# Antibody Fv variants against a DUF4160 domain-containing protein

A helical surface rich in lysine and arginine poses a chemical problem: its charged groups are well solvated, and a binder that covers them must compensate for the water it displaces. The site considered here, on a DUF4160 domain-containing protein from Bacteroidota, is such a surface. All structures were computed, and every effect on binding is a prediction from those models rather than a measurement.

Target sequence: MPTIIIVNGYRFYFYSNENDEPVHIHVEKAEGNAKYWLDPIQEAYSYDFTARQRKDIAKLVNEHCDTLKEAWYEYFK

Starting Fv: VH: QVQLVQSGAEVKKPGASVKVSCKASGYTFTYYLIEWVRQAPRQGLEWMGEIDLKYPYIRLNQKFKDRVTMTRDTSTSTVYMELSSLRSEDTAVYYCARDDFDALFAYWGQGTLVTVSS VL: DIVMTQTPLSLSVTPGQPASISCRSSQSLSKKGVPDPLYWYLHKPGQPPQLLIYEASNRASGVPDRFSGSGSGTDFTLKISRVEAEDVGVYYCMQYYEEPVTFGGGTKVEIK

The predicted pose of the binder on its target:
Amino acid sequence: MPTIIIVNGYRFYFYSNENDEPVHIHVEKAEGNAKYWLDPIQEAYSYDFTARQRKDIAKLVNEHCDTLKEAWYEYFK
Amino acid sequence: QVQLVQSGAEVKKPGASVKVSCKASGYTFTYYLIEWVRQAPRQGLEWMGEIDLKYPYIRLNQKFKDRVTMTRDTSTSTVYMELSSLRSEDTAVYYCARDDFDALFAYWGQGTLVTVSS
Amino acid sequence: DIVMTQTPLSLSVTPGQPASISCRSSQSLSKKGVPDPLYWYLHKPGQPPQLLIYEASNRASGVPDRFSGSGSGTDFTLKISRVEAEDVGVYYCMQYYEEPVTFGGGTKVEIK
Repeated sequence: MPTIIIVNGYRFYFYSNENDEPVHIHVEKAEGNAKYWLDPIQEAYSYDFTARQRKDIAKLVNEHCDTLKEAWYEYFK
Repeated sequence: QVQLVQSGAEVKKPGASVKVSCKASGYTFTYYLIEWVRQAPRQGLEWMGEIDLKYPYIRLNQKFKDRVTMTRDTSTSTVYMELSSLRSEDTAVYYCARDDFDALFAYWGQGTLVTVSS
Repeated sequence: DIVMTQTPLSLSVTPGQPASISCRSSQSLSKKGVPDPLYWYLHKPGQPPQLLIYEASNRASGVPDRFSGSGSGTDFTLKISRVEAEDVGVYYCMQYYEEPVTFGGGTKVEIK
């Protein structure tokens, strides 16, 4: 599971065996876990994050989207 | 200084739609989210949803998700909330508010009275 | 939905005396490593709501230090050390722990 970035304690990563799915990113911090599609950006699911944390994560996903997509395509090429 | 100026009061019949505008000034429009909240007569505040002004991010109260549309026009620094299929219980003052990082709902518009009567 | 219950429903205060408002949530608003997302607002007659306290205990910019917030989990308190005439209005608590965002029913504060 390559870690792409860590920002504000949120770990952004993907599983090494997800190359059959549309580009996405997983996010974790403590007990919280979420998944975002990246093209277009959309929350797929979120577990054990507060509404405030989901808001913060969405902004971070949008801010870092190009970096996250570039890492995906480089890994799964 | 941060200002949110809303459109004027509206009177509507049941089944109609209303579109309330919220024009922002005094800050960089796309850096902050806009929240929408309403207050029916003699009742408390009710959250309707939020819209990000730069990214495609909208969260809605499930109570309204089929009746509310939120949009923005960055060229005029204006956010819109449209509520369809109006009912008498939708009579309320509708507010837009801006979040200020940790200080949520930090700046509020003056409110827009929407009256739904038959 | 998280229900926010405020007590009292109304409060009549002699100028200069303290006031205390309680807000209770139907479930805990605490999560490890995260400030409790509990907020206090004042809705004065003829004005839009005004943020007083964010994240349970932090005063918003421009709010006098006679206002203080405290509490955690399910029980939160707003205190006004000395009530002034300009403090009249309806006070609301709000949670941003889970969607939908919900407000308390309000506490009306009056000067007698």

Residues are numbered sequentially along each chain. Each variant was made from, and compared with, the best design so far, termed the working design.

## The loops around target Arg52, Arg54 and Lys55

Predicted binding of the heavy-chain Asp99Ser + Phe101Arg variant was impaired. Heavy-chain Asp99 had formed a salt bridge with target Lys55, and the Phe101 backbone had hydrogen-bonded to target Arg52. The variant could not be placed reliably on the target. Removing an acid and adding a base beside two positive residues was plausibly unfavorable, although the two effects were not separated.

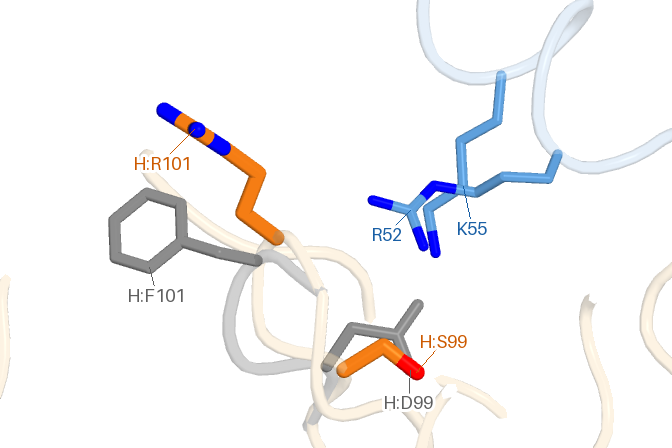
Heavy-chain Asp99Ser + Phe101Arg overlaid on the earlier pose near target Arg52 and Lys55, with old side chains gray, new ones orange and target residues blue. These views use one predicted model apiece and draw its polar contacts as dashes; the text counts only contacts that most of the models share.

Under heavy-chain Leu33Met + light-chain Pro37Gln, modelled binding to the target was greatly improved. Leu33 had rested against target Lys55 and Lys59, whereas Met33 touched only Lys55. Pro37 had made no stable contact, but Gln37 lay against target Arg52 and hydrogen-bonded to it. Light-chain Tyr39 and Tyr96 also gained hydrogen bonds to target Arg52 and Lys55, respectively. Additional polar partners for these charges may explain the gain, though neither mutation can be credited alone. Both entered the working design.

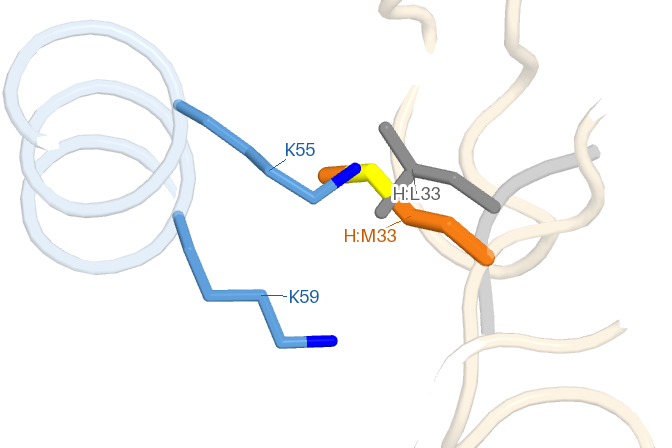
Heavy-chain Leu33Met with target Lys55 and Lys59.

The light-chain Glu99Ala mutant looked like a step backward in the predictions. The salt bridge from Glu99 to target Arg54 gave way to a marginal contact with target Ala51, and light-chain Tyr96 lost its hydrogen bond to target Lys55. The charge pair probably contributed in this background, and glutamate was retained.

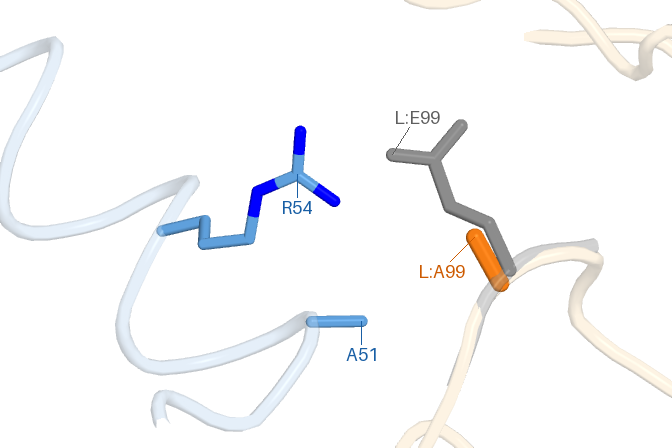
Light-chain Glu99Ala with target Ala51 and Arg54.

In terms of computed binding, the heavy-chain Glu50Asp variant was severely impaired. Glu50 had formed a salt bridge with target Lys55, while Asp50 made no persistent contact. Lys55 also lost its salt bridge with heavy-chain Glu35 and its hydrogen bond with light-chain Tyr96. Aspartate keeps the charge but is one methylene shorter, which suggests that this network depended on reach.

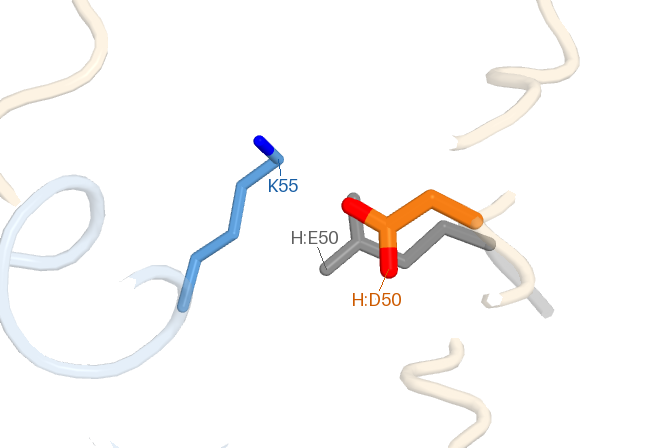
Heavy-chain Glu50Asp with target Lys55.

## CDR-H1 and CDR-H2 along the target helix

Binding under heavy-chain Tyr55Thr + Tyr57Trp was predicted to weaken. Tyr55 had lain against target Asn62 and Glu63, and threonine kept only Asn62. Trp57 extended the contacts of its position from target Ala58 to Glu43, Arg54 and Lys55 as well, while heavy-chain Leu104 lost contact with target Arg52. The broader footprint of the indole thus brought no net benefit in this pair, and both tyrosines stayed.

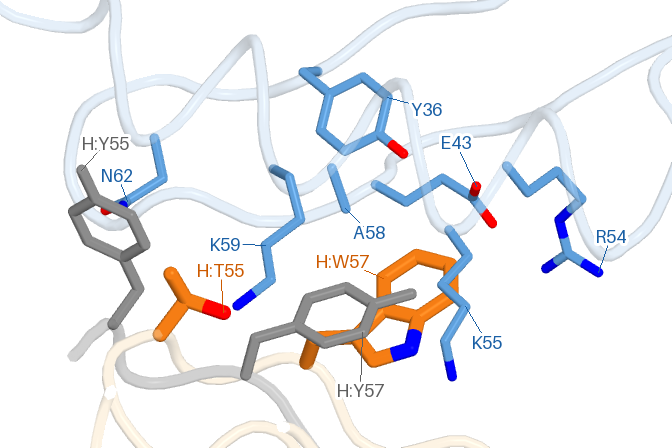
Heavy-chain Tyr55Thr + Tyr57Trp with target residues including Glu43, Arg54, Lys55, Ala58 and Asn62.

The heavy-chain Tyr31Asn mutant emerged as a predicted improvement. Both tyrosine and the smaller asparagine only grazed target Lys59, so the contacts did not explain the result. Asn31 was carried into the working design.

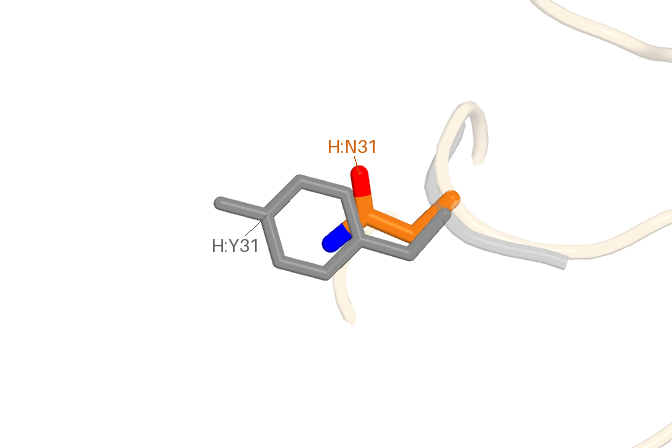
Heavy-chain Tyr31Asn, with no target residue near enough to be drawn.

For the heavy-chain Tyr55Phe variant, expected binding was essentially unchanged. Phenylalanine lay against target Asn62 and Glu63 as tyrosine had, suggesting that the hydroxyl added little in this background. The working design kept tyrosine.

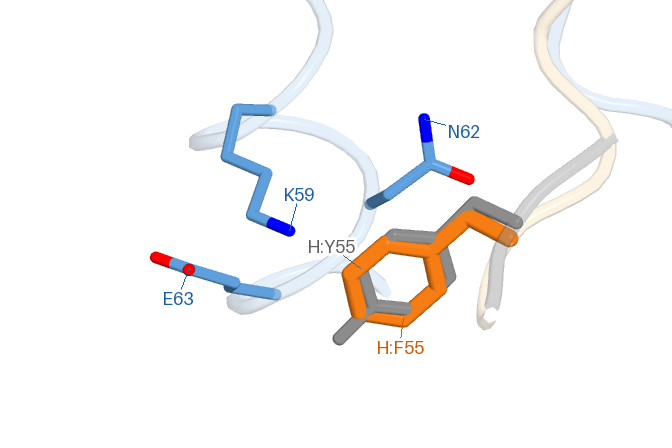
Heavy-chain Tyr55Phe with target Lys59, Asn62 and Glu63.

With heavy-chain Arg59Ile, modelled binding to the target fell sharply. Despite lying near the like charge of target Arg54, Arg59 had contacted target Ala51 and hydrogen-bonded to its backbone. Isoleucine made no lasting contact, and the hydrogen bond from light-chain Gln37 to target Arg52 disappeared. The length and hydrogen-bond donors of arginine apparently outweighed any repulsion.

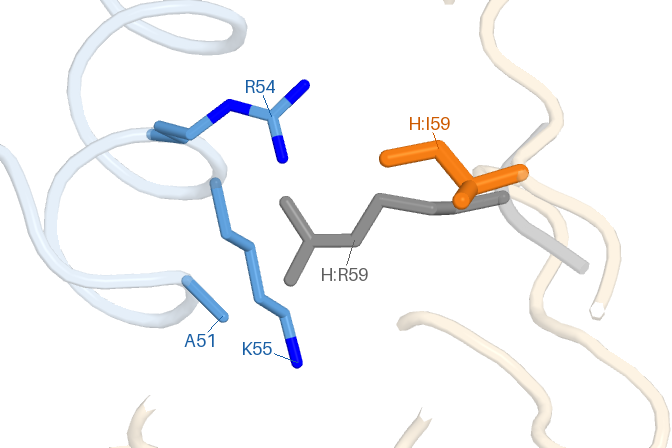
Heavy-chain Arg59Ile with target Ala51, Arg54 and Lys55.

## CDR-L3 and the heavy-chain loops, from target Ala51 to Glu63

The light-chain Tyr96Trp + Glu99Ala mutant looked like a large step backward in the calculations. Tyr96 had contacted target Ala51, Arg52 and Lys55 and shared a backbone-to-backbone hydrogen bond with Arg52, while Glu99 had paired with target Arg54. No dependable bound arrangement was obtained. Glu99Ala alone had cost less, albeit in an earlier background, so the bulky tryptophan may have added to the penalty.

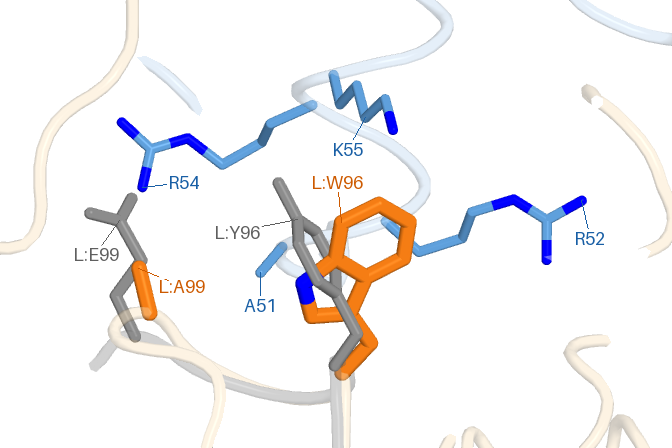
Light-chain Tyr96Trp + Glu99Ala with target Ala51, Arg52, Arg54 and Lys55.

Predicted binding of the heavy-chain Asp52Gln variant was improved. Asp52 had formed a salt bridge with target Lys59. The longer, neutral glutamine instead settled against target Ala58 and Asn62, hydrogen-bonding to Asn62 and to the Ala58 backbone. Target Lys59 gained a hydrogen bond with the heavy-chain Asn31 backbone and a contact with heavy-chain Met33, and heavy-chain Lys54 bonded to the backbone of target Glu63.

These additions appeared to outweigh the accompanying losses: heavy-chain Tyr55 left target Glu63, heavy-chain Phe101 lost its backbone bond to target Arg52, and light-chain Glu99 no longer paired with target Arg54. Gln52 joined the working design.

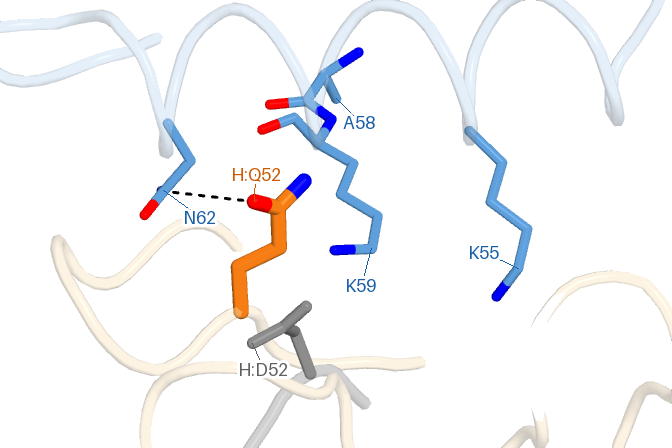
Heavy-chain Asp52Gln with target Lys55, Ala58, Lys59 and Asn62.

Under light-chain Tyr96Asn + Glu99Lys, computed binding was greatly impaired. In the working design, Tyr96 still contacted target Ala51, Arg52 and Lys55, whereas Glu99 only brushed target Ala51 and Arg54. The variant gave no trustworthy model of the complex. A lysine near Arg54 could have been repelled, but an effect of Asn96 could not be excluded.

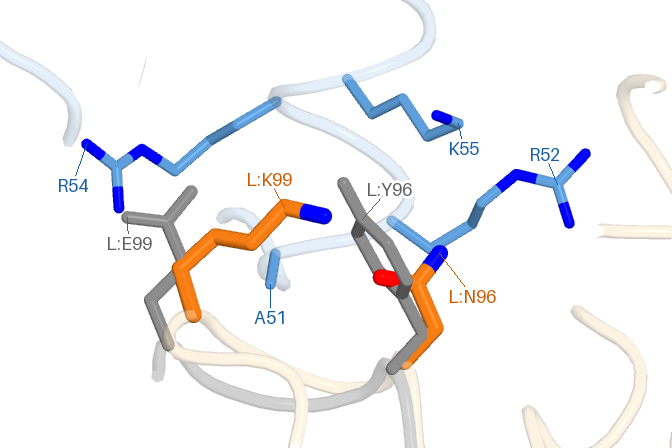
Light-chain Tyr96Asn + Glu99Lys overlaid on the earlier pose, with target Ala51, Arg52, Arg54 and Lys55.

The heavy-chain Asp99Trp + light-chain Glu99Ile mutant registered as a major predicted setback. It removed one acid paired with target Lys55 and another lying loosely near target Arg54, and its position on the target was uncertain. Replacing a partner of Lys55 with a large, uncharged ring was a plausible cause, although neither mutation was examined alone.

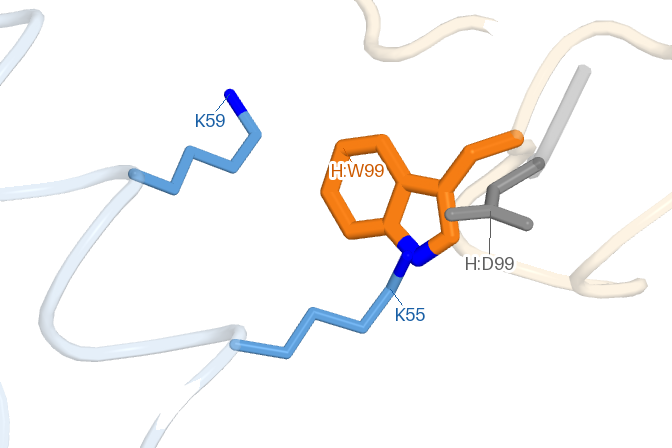
Heavy-chain Asp99Trp overlaid on the earlier pose, with target Lys55 and Lys59.

In modelled binding, the light-chain Tyr96Ala variant was about level with the working design. Alanine gave up the packing against target Ala51, Arg52 and Lys55, but kept the backbone hydrogen bond to Arg52 and added one to Ala51. Heavy-chain Lys54 gained contacts with target Asn62, and heavy-chain Tyr57 bonded to the backbone of target Glu43. Meanwhile, heavy-chain Asn31 and Met33 lost their contacts with target Lys59, and heavy-chain Gln52 lost its bond to target Ala58. The ring therefore seemed dispensable when backbone bonding persisted and other contacts could adjust. The mutation was not adopted.

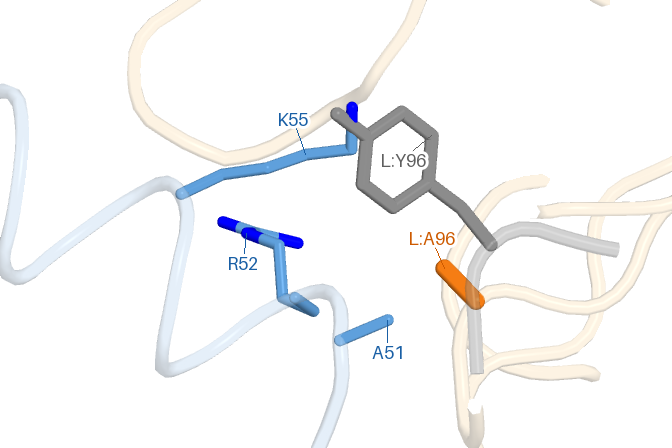
Light-chain Tyr96Ala with target Ala51, Arg52 and Lys55.

Binding to the target under heavy-chain Gln52Glu was predicted to be preserved. Glutamate remained against target Asn62 but hydrogen-bonded to the backbone of target Lys59 in place of Ala58 and Asn62. Heavy-chain Arg59 exchanged a salt bridge with target Glu43 for contacts with target Ala51 and Lys55. Light-chain Glu99 regained its salt bridge with target Arg54, and heavy-chain Lys54 lost its bond to target Glu63. These exchanges apparently balanced, and Gln52 was kept.

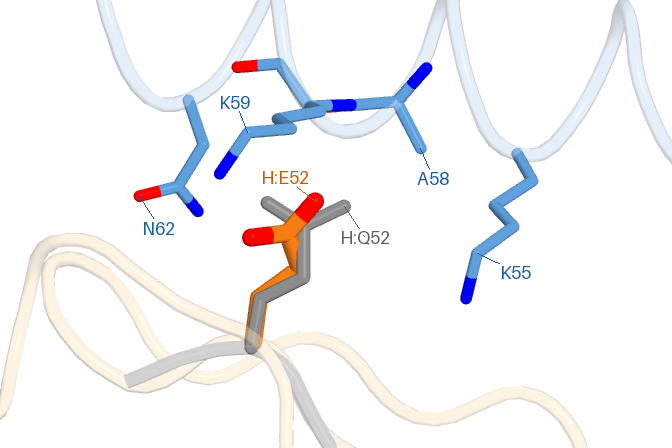
Heavy-chain Gln52Glu with target Lys55, Ala58, Lys59 and Asn62.

The light-chain Glu98Met mutant looked neutral in the predictions. Either side chain made only glancing contact with target Ala51, consistent with a peripheral position where charge mattered little. The working design was left as it was.

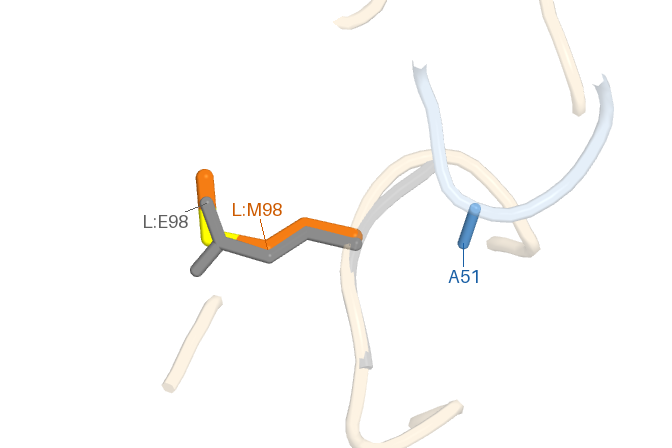
Light-chain Glu98Met with target Ala51.

## The interface as a whole

The best design carried heavy-chain Tyr31Asn + Leu33Met + Asp52Gln and light-chain Pro37Gln. Its predicted binding was far better than that of the starting Fv, and its interface was modelled with confidence.

Final Fv: VH: QVQLVQSGAEVKKPGASVKVSCKASGYTFTNYMIEWVRQAPRQGLEWMGEIQLKYPYIRLNQKFKDRVTMTRDTSTSTVYMELSSLRSEDTAVYYCARDDFDALFAYWGQGTLVTVSS VL: DIVMTQTPLSLSVTPGQPASISCRSSQSLSKKGVPDQLYWYLHKPGQPPQLLIYEASNRASGVPDRFSGSGSGTDFTLKISRVEAEDVGVYYCMQYYEEPVTFGGGTKVEIK

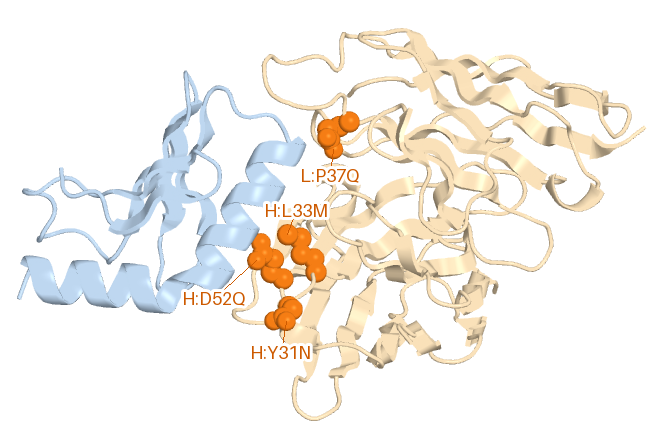
The final complex, with the target pale blue, the Fv pale orange and side chains that differ from the start shown as orange spheres.

The predictions favor a binder that surrounds target Lys55 and Arg52 with acidic and polar partners. Lys55 was met by heavy-chain Glu35, Glu50 and Asp99, with the full length of glutamate preferred at position 50 and Met33 packed alongside. Arg52 paired with heavy-chain Asp102 and light-chain Glu55, and hydrogen-bonded to light-chain Gln37 and Tyr39.

Around this core, the models favor backbone hydrogen bonds from light-chain positions 96 and 97 to target Arg52 and Ala51, with either tyrosine or alanine at 96. On the heavy chain, they favor arginine at 59, glutamine or glutamate at 52, asparagine over tyrosine at 31, and possibly an aromatic ring at 55. They argue against shortening or removing the acids around target Lys55 and against isoleucine at heavy-chain 59. On the evidence of paired mutations only, they also disfavor new positive charges or tryptophans beside the target's basic cluster.